Interviewer: The target is the hydrogenase maturation factor HypA from a Chloroflexota bacterium: MHELGIAQEMLKVALEYATKNNASHITQFSVAMSAAADESEESLKFHFEHVTRGTIAEGARVDITRVPVPVKCLECGNDFEWTPELIACPKCASPRIRALPQDEFKLTSIEVE

The starting binder is a nanobody, numbered sequentially along its chain: QVQLVETGGGLVQPGGSLKLSCAASGSTFSDLSVGWYRQAPGKQRELVATMTSDGIIISEDSVKGRFTISRDNAKNTVYLQMNSLKPEDTAVYYCNAFGLGRGGLNYWGQGTQVTVSS

The predicted pose of the binder on its target:
């Protein structure tokens, strides 16, 4: 499971920082998810609920934000951010675009108490 | 060695705003977790917000939505934008820089007083 492994690694990082800051509980994870990702937000939330059981993050909220994909226009070379609502290059109107490397999921913050 | 200098503290009315700055001298600021802690009279020092070298933010739940941490690695500076201030935010605010998994690399500023009068 790609999502399970990602959730496990995010939790590991979060627990390390929470422990270093003497937090008693992690109350929220905030995750950036690529607009191009095939996975649902509910699938990622399901995996977080599973991996957090028995940890100081048990019951934490998971806030997921879809983030645009960095792309290059193959016609005019313009670099821009793609979302599903944007069907062509904003500079030249070409639909020929190429995705640039991006993390599919990224932990952006945690809230602690 | 790294020296941290805080600025921007002061007196403010409830609901007001302040922006704290912490300038670091020395190399490797970009490799450290940097952030803010606070200590009220008679209380233990507590996390406010910190940002890792790769941009992950860890923040205390009580400041959620009111305080925003940011950093400028080119200027070796970390900021704390504090909005909607409450009397319970009254404390000495300390800048901190530390290396995750690097023992002995832990730097503190001398602190700046923030007072929110009711």

Designer: All structures and outcomes here are computed predictions, not measurements, and real binding may differ.

Interviewer: The first candidate is G101W, in the binder's CDR3, where glycine only grazes target K20. What is the predicted verdict: tighter, looser or the same binding?

Designer: Looser, with no reliable placement on the target. The loop may need glycine's flexibility or lack room for tryptophan. The starting design remains the current lead.

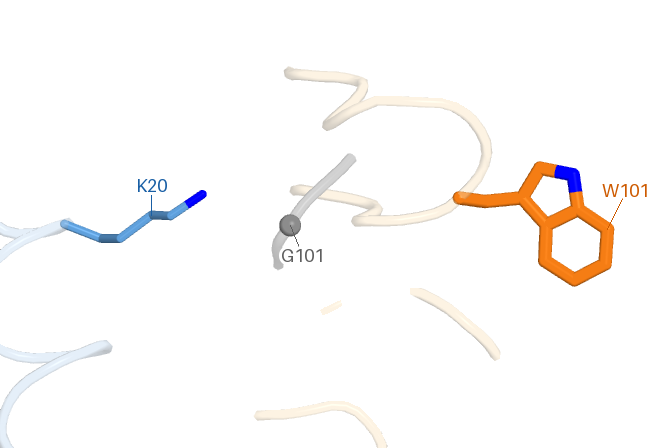
G101W overlaid on the starting pose near target K20, with old side chains gray, new ones orange and target residues blue. These views use one predicted model apiece and draw its polar contacts as dashes; the text counts only contacts that most of the models share.

Interviewer: In CDR2, binder I56 rests against target L107. Is I56L predicted to weaken the interaction?

Designer: No, it is predicted to tighten greatly. Leucine keeps L107 and adds target Y17, T108 and S109. Branching one carbon farther from the backbone probably lets it settle between the target's helix and strand. This becomes the current lead.

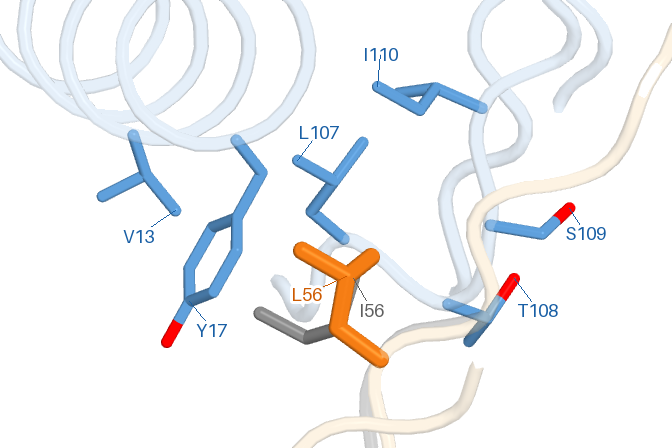
I56L with target V13, Y17 and L107 through I110.

Interviewer: Binder L100, in CDR3, lies against Y17 and K20 on the target helix. With L100F, does the predicted binder become less sticky?

Designer: Yes, less sticky in the prediction. Phenylalanine keeps K20 but loses Y17, perhaps because a rigid ring fits the helix surface less well. Leucine stays.

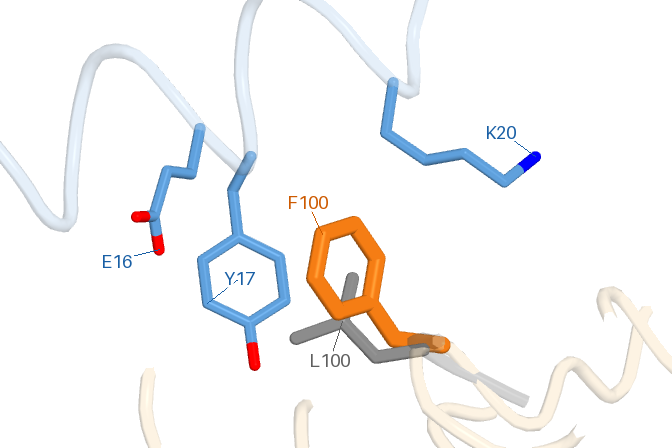
L100F with target E16, Y17 and K20.

Interviewer: The new L56 contacts target Y17, L107, T108 and S109. Give a predicted verdict on L56F.

Designer: Much looser, so L56 stays. The ring keeps those partners and adds target I110, but binder L47 loses target N21 and binder L100 loses Y17. The extra bulk may push other parts of the binder off the helix.

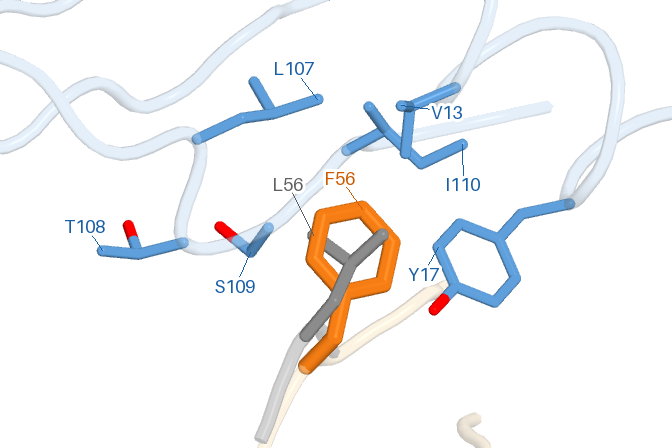
L56F with target V13, Y17 and L107 through I110.

Interviewer: Binder T52 touches target Y17, and L100 touches Y17 and K20. Binder I57 rests on target S109 and makes backbone hydrogen bonds to T108 and I110. Does T52D+I57N+L100F weaken the modelled interaction?

Designer: Yes, it is predicted to weaken sharply, and the docking is uncertain. L100F is already unfavorable alone, and the two polar replacements may disturb CDR2 packing, but their shares are unknown. None is kept.

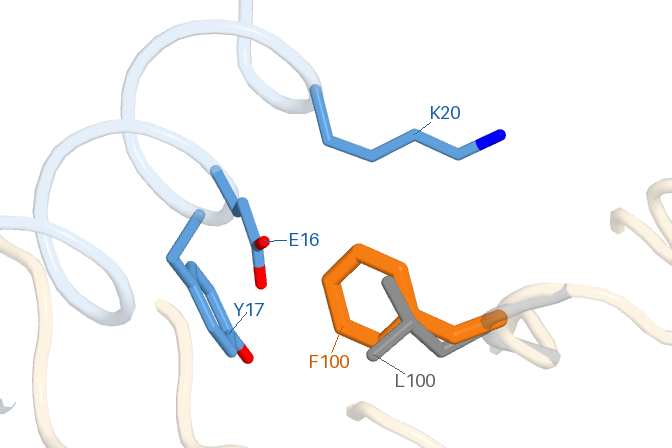
L100F, from this combination, with target E16, Y17 and K20.

Interviewer: What if that same L100, against target Y17 and K20, turns polar? Is L100Q expected to be less sticky?

Designer: No, about equally sticky in the model. Glutamine trades the packing for a hydrogen bond to K20, which may compensate in a way phenylalanine cannot. The current lead keeps leucine.

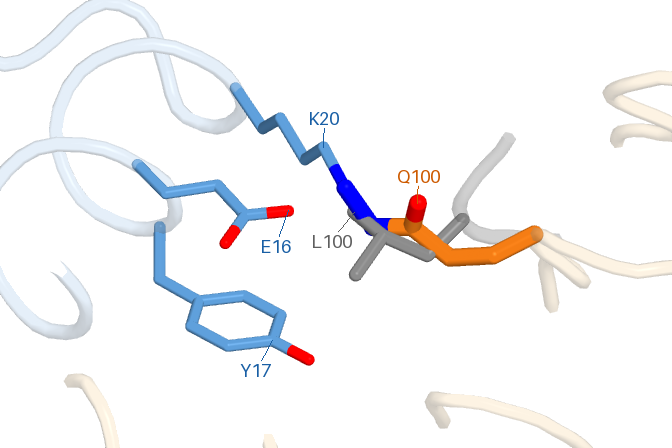
L100Q with target E16, Y17 and K20.

Interviewer: Binder D54 brushes target K106, and I57 pairs with the target strand. Binder S59 makes backbone hydrogen bonds to target I110 and V112 and also hydrogen-bonds to E111. Is D54E+I57Q+S59E predicted tighter, looser or the same?

Designer: Far looser, without a dependable pose, so it is dropped. Glutamate at 59 could repel target E111, though the three substitutions can't be separated.

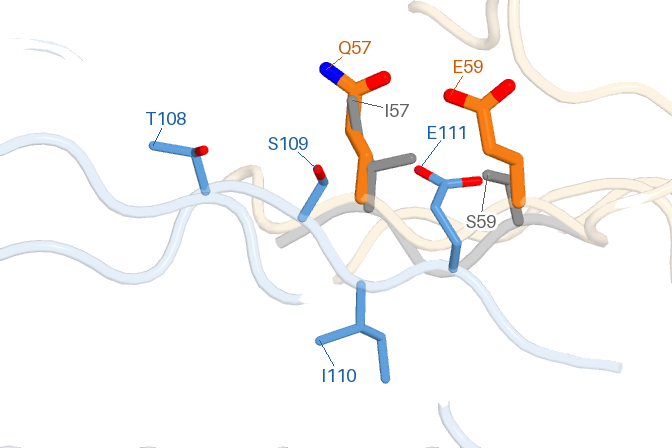
I57Q and S59E overlaid on the lead's pose, with target T108 through E111.

Interviewer: Binder T50 skims target N21, L56 sits between helix and strand, and I58 packs against target Y17, I110 and V112. Is T50Q+L56R+I58S predicted to weaken the interaction?

Designer: Yes, severely, and the model can't place the binder with confidence. Putting a charge and a small polar group into a largely hydrophobic patch is a plausible cause. The current lead stands.

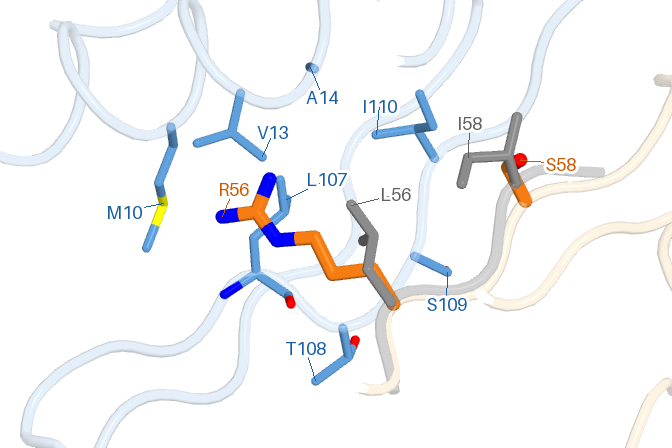
L56R and I58S overlaid on the lead's pose, with target M10, V13, A14 and L107 through I110.

Interviewer: Binder L56, I57 and I58 all line the target strand, with 56 and 58 also reaching Y17. Does L56T+I57V+I58V make the binder less sticky in the prediction?

Designer: Yes, far less, with no trustworthy pose. These residues all suit a strand, but each is smaller than the one it replaces, so together they may leave gaps. None carries forward.

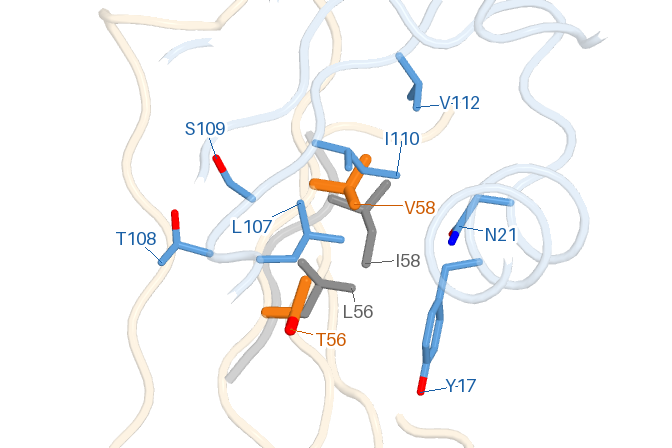
L56T and I58V overlaid on the lead's pose, with target Y17, N21, L107 through I110 and V112.

Interviewer: In CDR1, binder S33 only brushes target Y17. L100 contacts Y17 and K20, while G101 has no consistent partner. What is the predicted verdict on S33V+L100M+G101N?

Designer: Much looser, and no pose is convincing, so the current lead holds. As with G101W, losing the glycine may strain CDR3, but this combination doesn't isolate that.

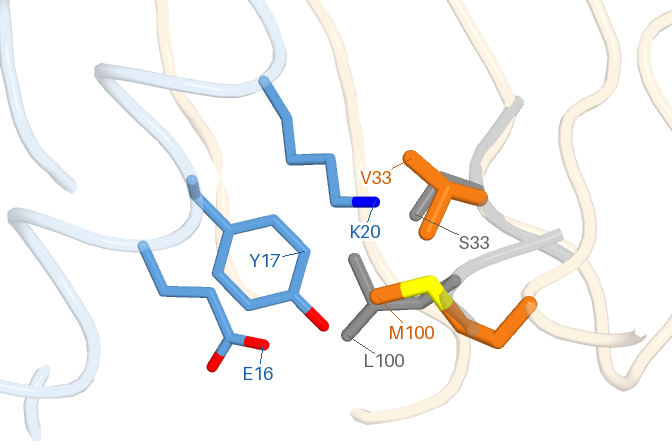
L100M and S33V overlaid on the lead's pose, with target E16, Y17 and K20.

Interviewer: Back to binder S59, with its backbone bonds to target I110 and V112 and its hydrogen bond to E111. Does S59R weaken the computed interaction?

Designer: No, the computed interaction tightens. Arginine preserves the backbone bonds, lies along E111 and forms a salt bridge with it. Binder D61 now packs against E111 too. A long, positive side chain probably suits this acidic end of the strand. This is now the current lead.

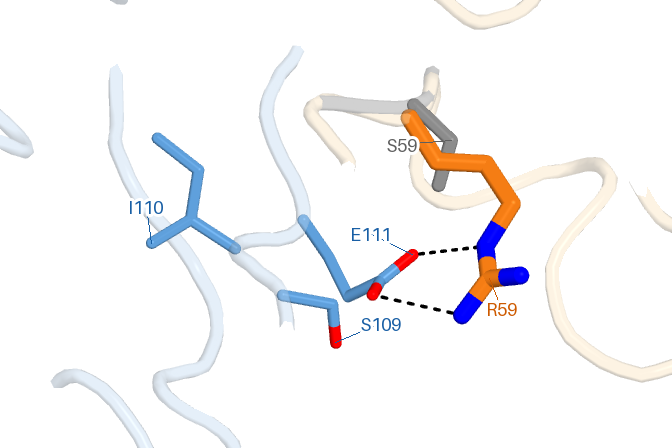
S59R with target S109, I110 and E111.

Interviewer: Binder F98, in CDR3, leans on target K20. Is F98D predicted to be less sticky?

Designer: No, about equally sticky in the prediction. Aspartate finds no lasting contact, even with that lysine, and binder D61 loses its packing on target E111. The ring apparently contributes little, though the current lead retains it.

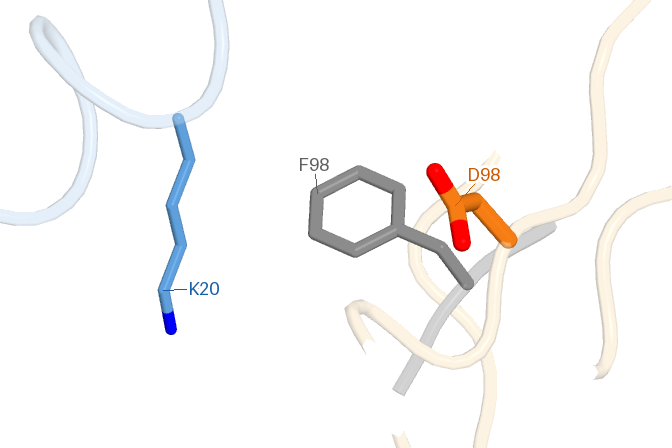
F98D with target K20.

Interviewer: Binder L32 and G99 have no regular target contact, and S33 grazes target Y17. Give a predicted verdict on L32N+S33T+G99V.

Designer: Tighter. T33 packs against Y17, possibly through its added methyl group. N32 and V99 still have no regular partner but might shape their loops, so no single substitution gets the credit. All three join the current lead.

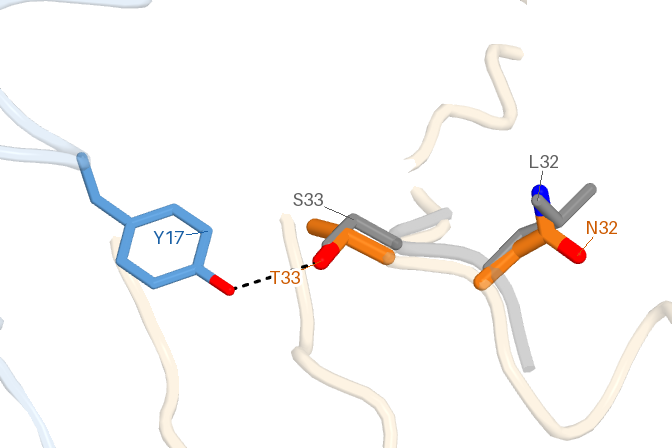
S33T and L32N with target Y17.

Interviewer: Binder I57 still bonds through its backbone to target T108 and I110, and rests on S109. Is I57Y expected to weaken the interaction?

Designer: Yes, the prediction is weaker, so isoleucine stays. Tyrosine keeps those contacts. Binder L56 regains target Y17, a contact missing in the current lead, and R59 hydrogen-bonds to S109, while D61 loses its packing on E111. The contacts don't clearly explain the decline.

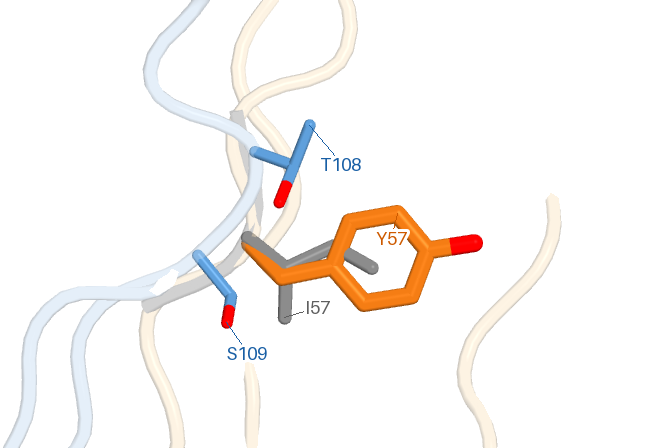
I57Y with target T108 and S109.

Interviewer: Binder T33 touches target Y17, L56 covers L107 through S109, and R59 pairs with the strand and bridges to E111. With T33P+L56Y+R59Q, is the modelled binder less sticky?

Designer: Yes, much less in the model, which finds no reliable pose. Proline constrains the backbone, tyrosine repeats the bulk of L56F, and glutamine cannot form the salt bridge. Any could contribute, and none is kept.

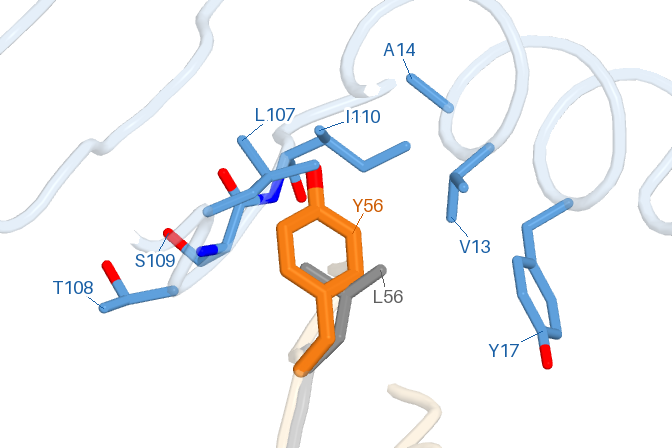
L56Y overlaid on the lead's pose, with target V13, A14, Y17 and L107 through I110.

Interviewer: Binder G55, in CDR2, just skims target T108. Is G55S predicted tighter, looser or the same?

Designer: About the same. Serine also only skims T108, so there seems to be room for it but little to gain. Target Y17 picks up binder L56 and loses T33. The current lead is unchanged.

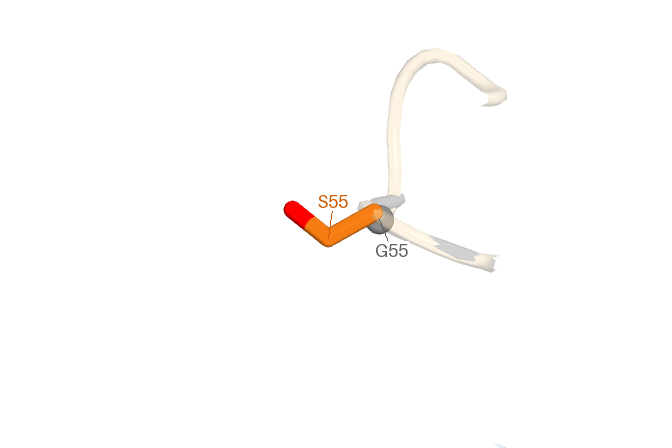
G55S, with no target residue near enough to draw.

Interviewer: Its neighbor D54 lightly touches target K106. Does D54W weaken the predicted interaction?

Designer: Yes, the predicted weakening is large. The binder shifts, and tryptophan makes no consistent contact. Binder T33 loses its packing on target Y17, and framework Y37 its packing on N21. A bulky ring here may be incompatible with the earlier pose, so D54 stays.

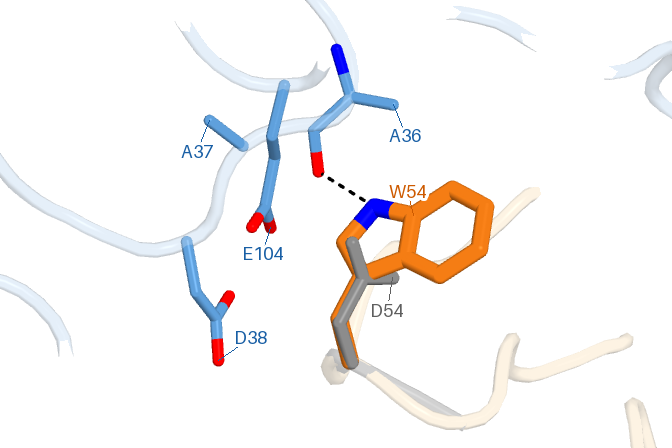
D54W with target A36, A37, D38 and E104, the previous binder overlaid on the new pose.

Interviewer: Which design comes out best overall?

Designer: The one carrying L32N+S33T+I56L+S59R+G99V. It has a confidently modelled interface and is predicted to bind far more tightly than the start. Its sequence is: QVQLVETGGGLVQPGGSLKLSCAASGSTFSDNTVGWYRQAPGKQRELVATMTSDGLIIREDSVKGRFTISRDNAKNTVYLQMNSLKPEDTAVYYCNAFVLGRGGLNYWGQGTQVTVSS

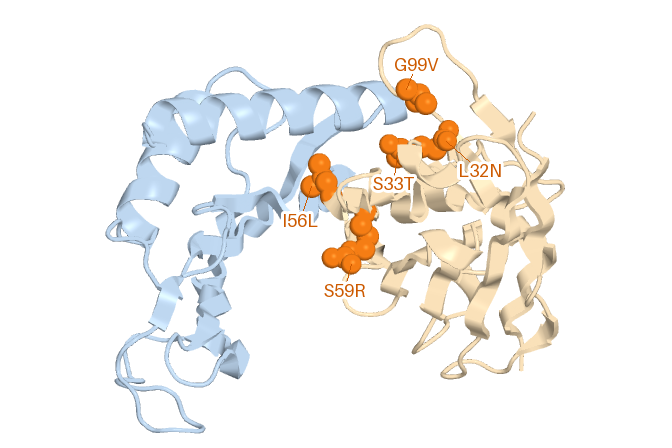
The final complex, with the target pale blue, the binder pale orange and side chains that differ from the start as orange spheres.

Interviewer: So what does this target want from a binder?

Designer: The predictions favor a CDR2 that pairs backbone to backbone with the target strand from T108 to V112, through binder 57 and 59 and onward to framework D61. Along it they favor leucine at 56, isoleucine at 57 and arginine at 59 against target E111. Binder I58 supplies hydrophobic packing on target Y17, I110 and V112, although it is never varied alone.

On the target helix, Y17 is surrounded by binder T33, T52, I58, F98 and L100, with T33 arriving only alongside N32 and V99. Position 100 accepts leucine or glutamine beside target K20, and 98 and 55 each tolerate a polar replacement. In the framework, binder Y37 and L47 meet target N21, while D61 and K64 hydrogen-bond to target T27 and Q28.

The predictions argue against aromatic replacements at binder 54, 56, 57, 100 and 101, and against shrinking or adding polarity to several CDR2 residues at once. They favor side chains that fit the space between helix and strand while leaving the backbone pairing intact.